Designing an antibody Fv against a TIGR04076 family protein

The target was a TIGR04076 family protein from the TACK group, and the sequence used may represent one domain of it. The site spanned several strands and their neighbouring loops, mixing hydrophobic side chains with lysines and acidic residues.

Target sequence: MYKVKATVVKMEGKCPYHKKGDYIEVEDDLLTIPDGKKVCIWSLSSLLPFLSAVQRKHDEPSDWLSDVDYIQCPDSSVEVLWEIKKTPV

Starting Fv: VH: QVQLVQSGAEVKKPGSSVKVSCKASGGTSRYYTISWVRQAPGQGLEWMGGIESYKGKINYAQKFQGRVTITADESTSTAYMELSSLRSEDTAVYYCARTDFNGSDGAFWGQGTLVTVSS VL: DIVMTQSPDSLAVSLGERATINCKSSQSRDDGEGYDFDIAWYQQKPGQPPKLLIYWDDHRQSGVPDRFSGSGSGTDFTLTISSLQAEDVAVYYCQQEYDDYYTFGQGTKVEIK

Modelled complex:
């Protein structure tokens, strides 16, 4: 099992909601957002399908989930890029 | 750990060009920027331009637009900076620097390449 | 290009005292609209490449002592060394990044008084 940290590391254009360094964490299927911070629902929609899954170890050779390290927000006008880092628990 | 090794010092005549290489090794991040930064003797740091690995975008500082060309060869993990129409005021140490998109991964600098422009 | 202007050009501070370096941008930062640039701070000692101290305004790089801190908003940004040590004698540069364009301030030399 992994603790997962998703961090904004780049964007194209201007995002009204996020800046570089904004992050969220997932551990034990629980999402944590730093005190007083909010997450854009569009970015979150791109992250959610992967966040629970990447907590788990994927040892199958054809399993692409072990290689997921970046996820882009679906809003093409800003293209916020989230880096996925995993640390063993 | 990322290491950047630059090509050796060069002595050039005014009006010629210089091409400095920067070979990277190590590192696990797929996305980063390679910048070229120069420092004339006794002077501050001056950003010349850079290339980022996400979309391959190349940007140049306005001061150097038209004289500097930045390229990269992924197969050899090597970036290049070529400065044309050299003048004596281009005498400087030229650095390449890698900054991963996640700033917590750090910034890595080459050893610097001294380019001397004299007649 | 966004111009970054540092002050002072040089600074003499007694050991253990606070050192404050200012950096002023030619454009106001607007974290929602307009110029949403990032600030970094670099330390450079003679004969060495620069070393990253602070990235994304106030994030300290790994291995950098916690006496170093970054802050600021609008046009005014600050690097603070809360208790100057002998090894902190260096030239310090602010750097902004906006849309993959970078500019450095002119540098501030910090010395022991």
């Amino acid at each position: 099992m992994y603790k997962v940290k998703a961090t904004v590391v780049k964007m194209e254009g201007k995002c009204p909601y996020h800046k570089k360094g904004d992050y969220i964490e997932v551990e034990d299927d629980l999402l944590t957002i730093p005190d007083g911070k909010k997450v854009c629902i569009w970015s979150l929609s791109s992250l959610l399908p992967f966040l629970s899954a990447v907590q788990r170890k994927h040892d199958e050779p054809s399993d692409w989930l072990s290689d997921v390290d970046y996820i882009q927000c679906p809003d093409s006008s800003v293209e916020v890029l989230w880096e996925i880092k995993k640390t063993p628990v | 750990q990322v290491q950047l090794v630059q090509s050796g010092a060069e002595v050039k005549k005014p009006g010629s060009s210089v091409k400095v290489s920067c070979k990277a090794s190590g590192g696990t991040s797929r996305y980063y920027t390679i910048s070229w930064v120069r420092q004339a003797p006794g002077q501050g740091l001056e950003w010349m331009g850079g290339i980022e690995s996400y979309k391959g975008k190349i940007n140049y500082a306005q001061k150097f637009q038209g004289r500097v060309t930045i390229t990269a060869d992924e197969s050899t993990s090597t970036a290049y900076m070529e400065l044309s129409s050299l003048r004596s005021e281009d005498t400087a140490v030229y650095y390449c620097a890698r900054t991963d998109f996640n700033g917590s991964d750090g910034a890595f600098w080459g050893q610097g390449t001294l380019v001397t422009v004299s007649s | 290009d966004i111009v970054m202007t540092q002050s002072p050009d040089s600074l003499a501070v007694s050991l253990g005292e606070r050192a404050t370096i200012n950096c002023k941008s030619s454009q106001s930062r607007d974290d929602g609209e307009g110029y949403d640039f990032d600030i970094a701070w670099y330390q450079q000692k003679p004969g060495q490449p620069p070393k990253l101290l602070i990235y994304w305004d106030d994030h300290r790089q790994s291995g950098v002592p916690d006496r170093f801190s970054g802050s600021g908003s609008g046009t005014d940004f600050t690097l603070t060394i809360s208790s100057l040590q002998a090894e902190d004698v260096a030239v310090y540069y602010c750097q902004q990044e906006y849309d993959d364009y970078y500019t450095f301030g002119q540098g501030t030399k910090v010395e022991i008084k």

All structures and binding effects described here were computed, and none was tested experimentally. Numbering is sequential along each chain, and antibody residues are marked heavy-chain or light-chain.

In the starting model, heavy-chain Phe101 lay against target Val9, Lys10 and Leu81, while light-chain Trp56 covered target Thr7, Val9, Lys20 and Gly21. Salt bridges reached target Lys10, Lys20, Asp69, Glu79 and Lys85. Each round mutated the best design so far, called the parent, and was compared with it.

1. Heavy-chain arginine 30 to asparagine, together with heavy-chain aspartate 105 to alanine, was predicted to impair binding severely. The arginine had paired with target Asp69 and rested on target Tyr70, and the aspartate had paired with target Lys85. The variant could not be placed reliably, so its contacts were unknown. Losing those salt bridges was a plausible cause, though neither mutation could be blamed individually. Both were discarded.

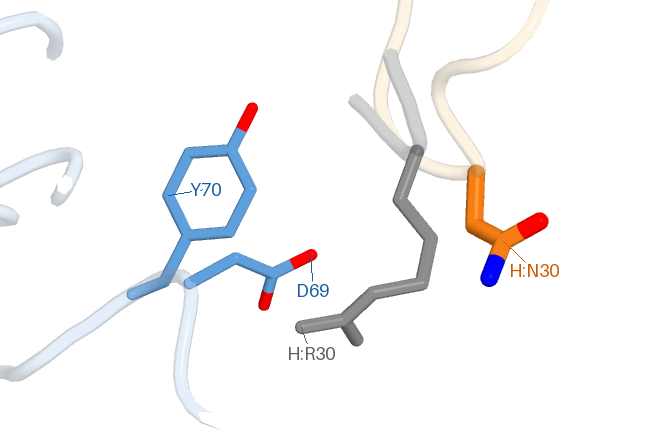
Heavy-chain arginine 30 to asparagine, overlaid on the parent's pose near target Asp69 and Tyr70, with the old side chain gray, the new one orange and target residues blue. Each close-up shows one of several predicted models, with close polar atoms joined by dashes; the text follows the consensus of the predictions, so the two can differ.

2. Heavy-chain tyrosine 54 to asparagine left the modelled interaction about as strong as before. The tyrosine had hydrogen-bonded to target Gln72 and leaned on target Leu81, whereas asparagine made no lasting contact. Those contacts therefore appeared dispensable. The parent was retained.

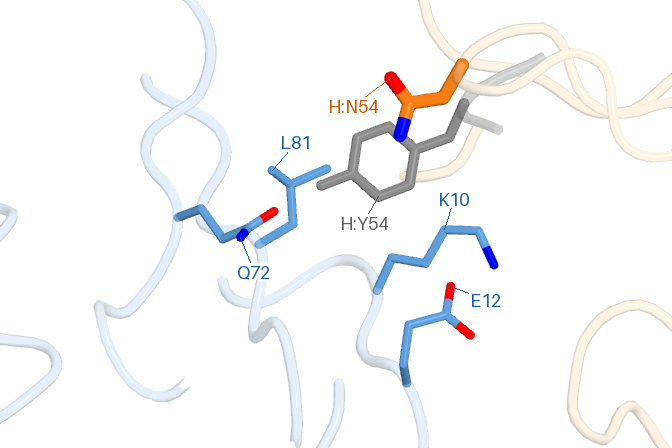
Heavy-chain tyrosine 54 to asparagine, with target Lys10, Glu12, Gln72 and Leu81.

3. Mutating heavy-chain serine 104 to glutamine made little difference to predicted binding. A glancing contact with target Lys85 gave way to an equally faint one with target Lys5, and heavy-chain Ser29 lost its hydrogen bond to target Tyr70. Neither side chain seemed to contribute much, and the serine stayed.

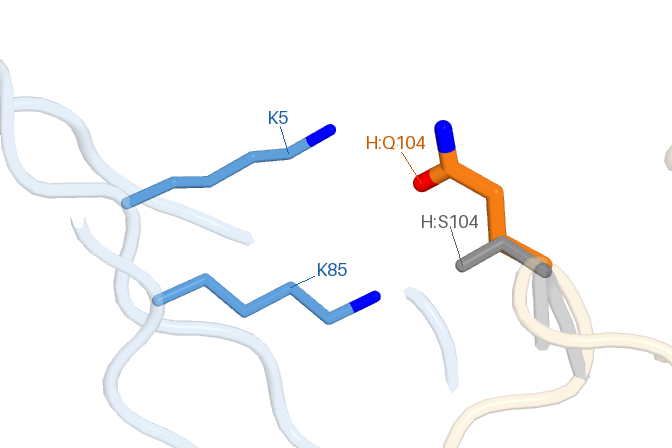
Heavy-chain serine 104 to glutamine, with target Lys5 and Lys85.

4. With heavy-chain tyrosine 54 to glutamine and light-chain aspartate 100 to asparagine, the modelled interaction got weaker. Glutamine gave up the contacts with target Gln72 and Leu81. Asparagine removed a negative charge near target Glu12 but reduced a salt bridge with target Lys10 to a light touch, although heavy-chain Glu52 now paired with that lysine. Since round 2 had tolerated losing the tyrosine, the aspartate was the likelier loss, but it was never tested alone. Neither mutation was kept.

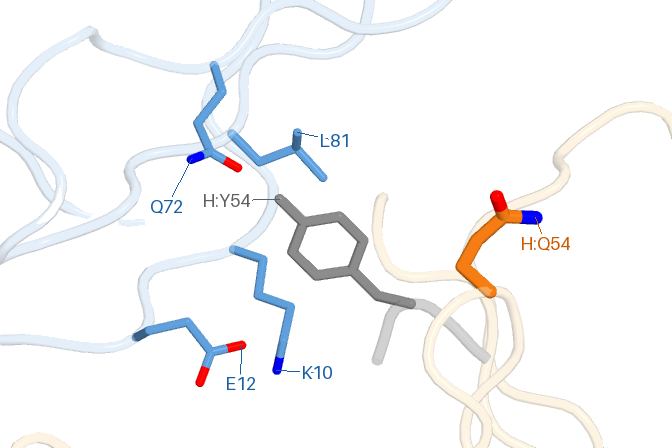
Heavy-chain tyrosine 54 to glutamine, with target Lys10, Glu12, Gln72 and Leu81.

5. Heavy-chain aspartate 105 to proline made the modelled interaction far weaker and was rejected. Proline offered no steady contact in place of the salt bridge to target Lys85. Heavy-chain Arg30 also let go of target Asp69, heavy-chain Asn102 left target Val9, and heavy-chain Glu52 approached the similarly charged target Glu12. Besides removing a charge, proline may have distorted CDR-H3 by restricting its backbone.

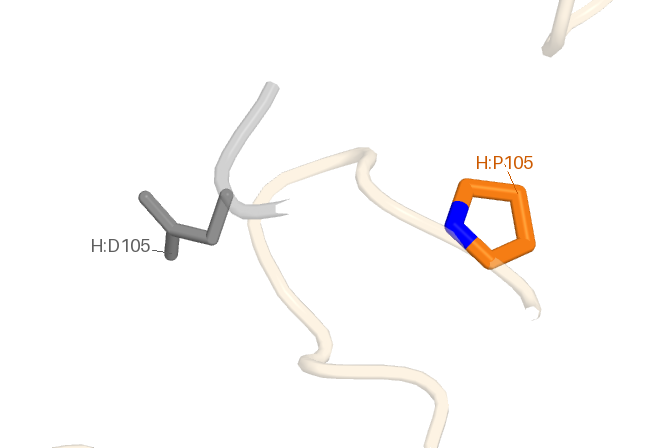
Heavy-chain aspartate 105 to proline, with the parent overlaid on the new pose.

6. Heavy-chain glycine 103 to proline plus light-chain aspartate 99 to asparagine was predicted to improve binding. The aspartate had sat near negatively charged target Glu12, while the neutral asparagine hydrogen-bonded to the backbone of target Gly13, plausibly trading repulsion for attraction. Neither glycine nor proline held a target contact, though proline may have stiffened CDR-H3, so the credit could not be assigned. Heavy-chain Ser29 lost its hydrogen bond to target Tyr70. This double mutant became the parent.

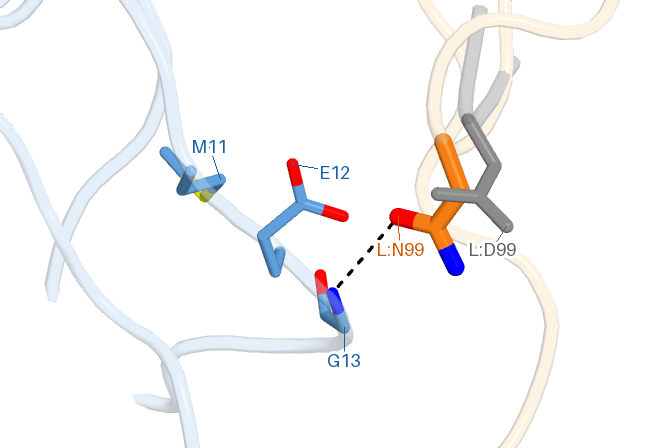
Light-chain aspartate 99 to asparagine, with target Met11, Glu12 and Gly13.

7. Heavy-chain tyrosine 54 to phenylalanine and light-chain glutamate 97 to glutamine together left predicted binding essentially unchanged. Phenylalanine still lay against target Leu81 but lacked the hydroxyl that had bonded to target Gln72. Glutamine only grazed target Lys20, formerly a salt-bridge partner. New packing between light-chain Tyr35 and target Lys14 may have offset these losses. The pair was not adopted.

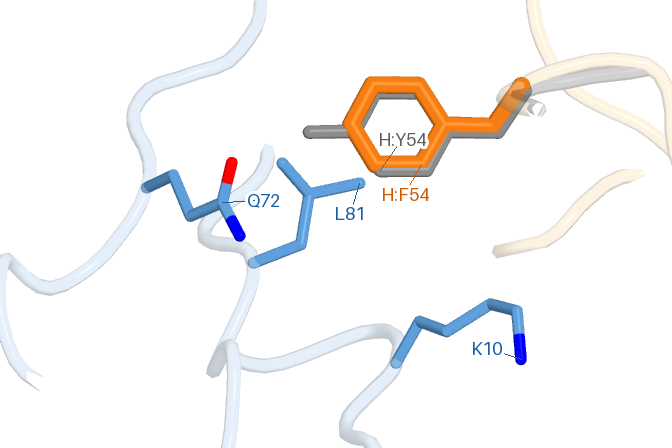
Heavy-chain tyrosine 54 to phenylalanine, with target Lys10, Gln72 and Leu81.

8. After heavy-chain aspartate 105 to glutamate, the modelled interaction held level. The longer acid preserved the salt bridge to target Lys85 and no longer sat close to target Glu83. This suggested that pairing with the lysine mattered more than avoiding the nearby negative charge. The parent kept its aspartate.

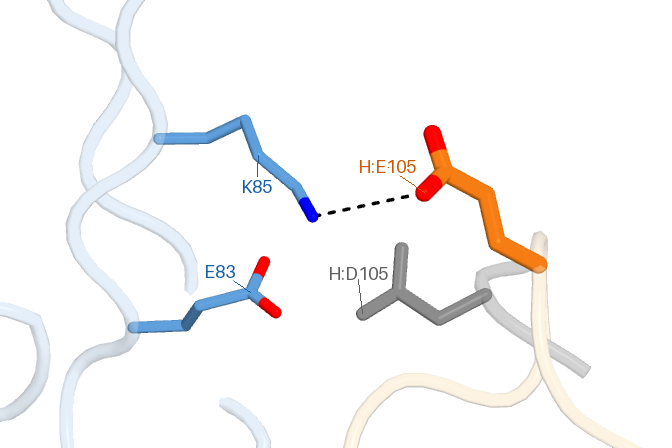
Heavy-chain aspartate 105 to glutamate, with target Glu83 and Lys85.

9. Light-chain glycine 34 to phenylalanine, combined with light-chain aspartate 36 to glycine, had no clear effect on predicted binding. The original glycine had brushed target Lys14, and the aspartate had rested against it. The phenylalanine found no stable partner, and the new glycine just reached target Met11. Meanwhile, light-chain Tyr35 settled on target Pro16 and light-chain Asp57 paired with target Lys19, perhaps in compensation. The parent stood.

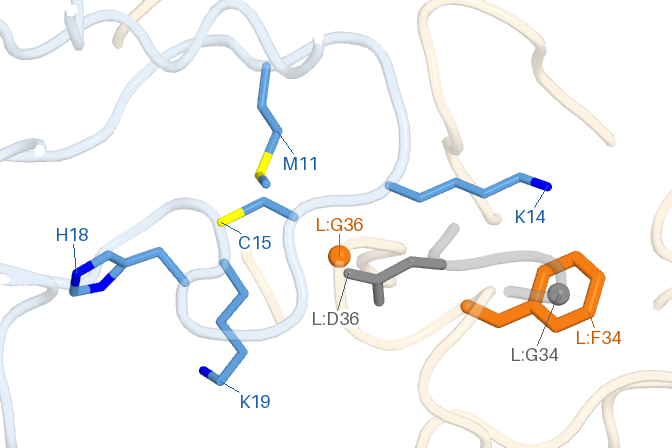
Light-chain glycine 34 to phenylalanine and aspartate 36 to glycine, with target Met11, Lys14, Cys15, His18 and Lys19.

10. With heavy-chain serine 29 to phenylalanine, the modelled interaction got stronger. The serine had no steady contact in this parent, and the ring only skimmed target Asp69 and Tyr70. However, heavy-chain Arg30 gained a salt bridge to target Glu83, and heavy-chain Tyr31 gained a backbone hydrogen bond to target Tyr70. The benefit was probably indirect, with the bulky ring repositioning CDR-H1. The mutation was carried forward.

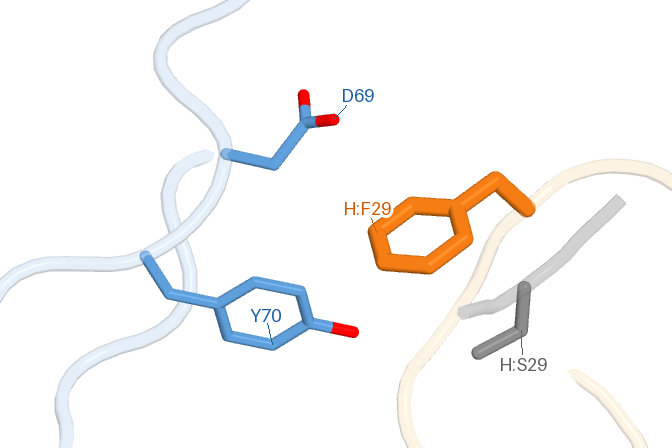
Heavy-chain serine 29 to phenylalanine, with target Asp69 and Tyr70.

11. Heavy-chain alanine 107 to asparagine was predicted to be roughly neutral for binding. Neither residue engaged the target consistently, so the added amide apparently had nothing to offer the interface. The alanine remained.

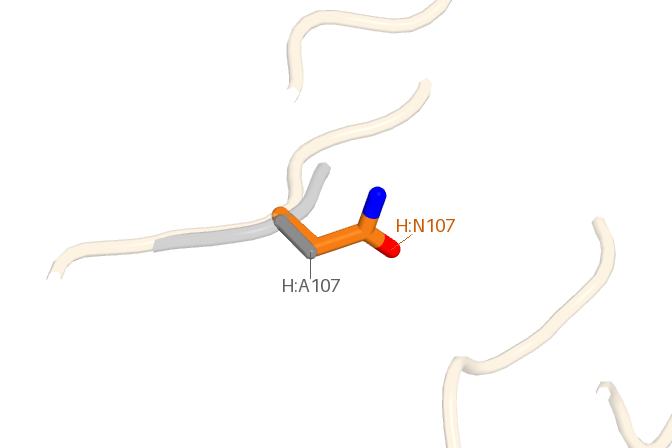
Heavy-chain alanine 107 to asparagine in close-up.

12. Light-chain glycine 34 to leucine and light-chain glutamine 61 to leucine were together predicted to impair binding. The glycine had lightly touched target Lys14, Cys15 and Pro16, and its replacement brushed only the lysine. Light-chain position 61 had no steady contact before or after. In the heavy chain, the salt bridge and hydrogen bond gained in round 10 disappeared, which the local contacts did not explain. Both mutations were dropped.

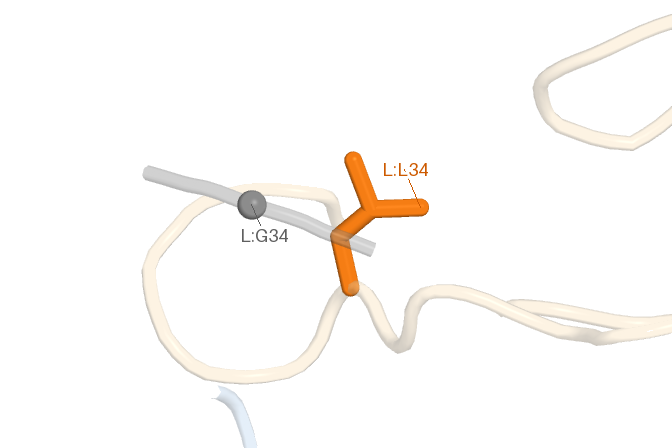
Light-chain glycine 34 to leucine, with the parent overlaid on the new pose.

13. Mutating light-chain glycine 32 to glutamate left computed binding about where it was. Unlike the glycine, the glutamate reached target Lys14, but only marginally, and light-chain Asp36 lost its salt bridge to that lysine. The extra acid thus brought no evident gain and was not kept.

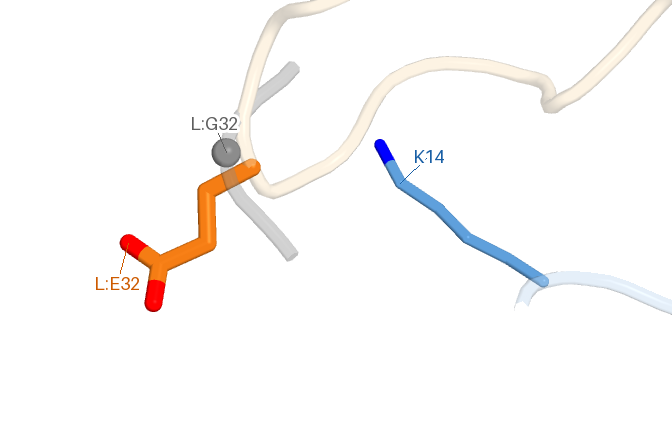
Light-chain glycine 32 to glutamate, with target Lys14.

14. Heavy-chain tyrosine 31 to asparagine plus heavy-chain lysine 57 to arginine weakened the modelled interaction. Asparagine retained the packing and backbone hydrogen bond with target Tyr70. Arginine kept the salt bridge to target Glu12 without the lysine's closeness to target Lys10. Light-chain Asp100 was no longer near target Glu12, but light-chain Asp36 lost its pairing with target Lys14. Since round 13 had tolerated that loss, the contacts gave no clear explanation. The parent was unchanged.

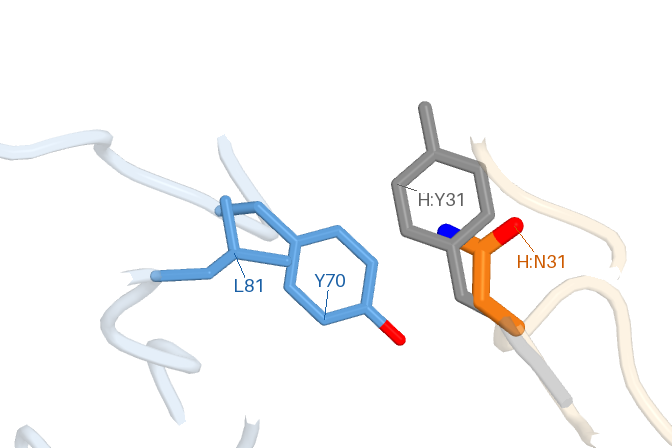
Heavy-chain tyrosine 31 to asparagine, with target Tyr70 and Leu81.

15. Heavy-chain aspartate 105 to lysine was predicted to impair binding greatly and was discarded. The lysine formed a salt bridge with target Glu83, but the pairing with target Lys85 vanished. Heavy-chain Arg30 also lost target Glu83, and heavy-chain Tyr31 lost its backbone hydrogen bond to target Tyr70. The new lysine may have competed for an acid that already had a partner.

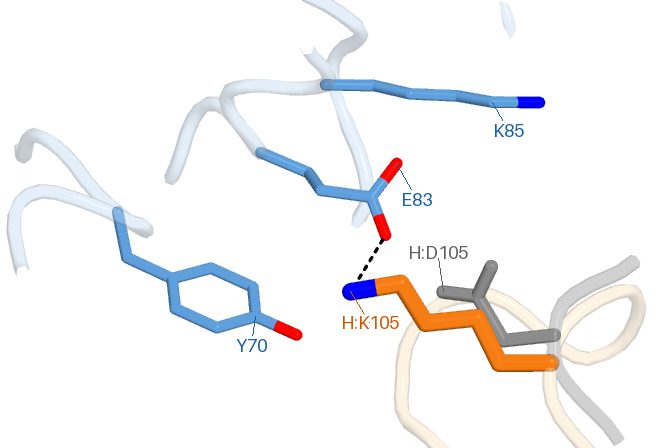
Heavy-chain aspartate 105 to lysine, with target Tyr70, Glu83 and Lys85.

The best design came from round 10 and carried heavy-chain serine 29 to phenylalanine, heavy-chain glycine 103 to proline and light-chain aspartate 99 to asparagine. It was predicted to bind better than the starting Fv, with moderate confidence in its modelled interface.

Final Fv: VH: QVQLVQSGAEVKKPGSSVKVSCKASGGTFRYYTISWVRQAPGQGLEWMGGIESYKGKINYAQKFQGRVTITADESTSTAYMELSSLRSEDTAVYYCARTDFNPSDGAFWGQGTLVTVSS VL: DIVMTQSPDSLAVSLGERATINCKSSQSRDDGEGYDFDIAWYQQKPGQPPKLLIYWDDHRQSGVPDRFSGSGSGTDFTLTISSLQAEDVAVYYCQQEYNDYYTFGQGTKVEIK

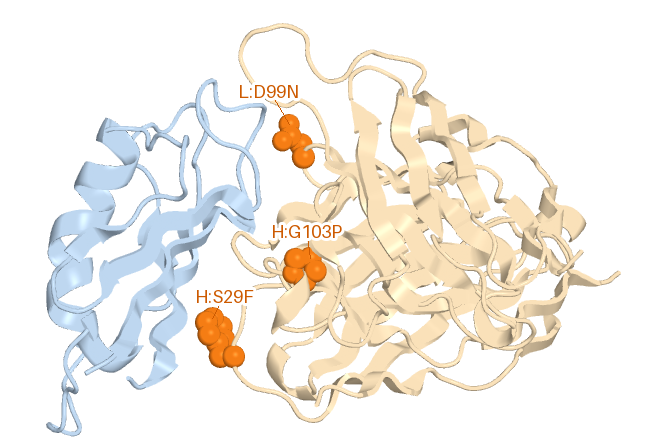
The final complex, with the target pale blue, the Fv pale orange and the side chains that differ from the start as orange spheres.

Overall, the predictions favored an acid at heavy-chain position 105, facing target Lys85. Aspartate and glutamate both served, while every variant lacking an acid there fared far worse. They also favored heavy-chain Phe29, with heavy-chain Arg30 and Tyr31 engaging target Glu83 and Tyr70, and neutral light-chain Asn99 beside target Gly13 in combination with heavy-chain Pro103.

The aromatic heavy-chain Phe101 and light-chain Trp56 covered the patch around target Val9, although neither was varied. Around them, light-chain Asp36, Asp38, Glu97 and Asp100 met target lysines, heavy-chain Lys55 and Lys57 met target glutamates, and heavy-chain Asn102 hydrogen-bonded to target Glu83. Heavy-chain positions 54, 104 and 107 tolerated the single mutations tried.

The models argued against proline or lysine at heavy-chain position 105 and against changes that disengaged CDR-H1. More tentatively, because the mutations came in pairs, they disfavored neutralizing light-chain Asp100, placing leucines at light-chain positions 34 and 61, and combining heavy-chain Asn31 with Arg57.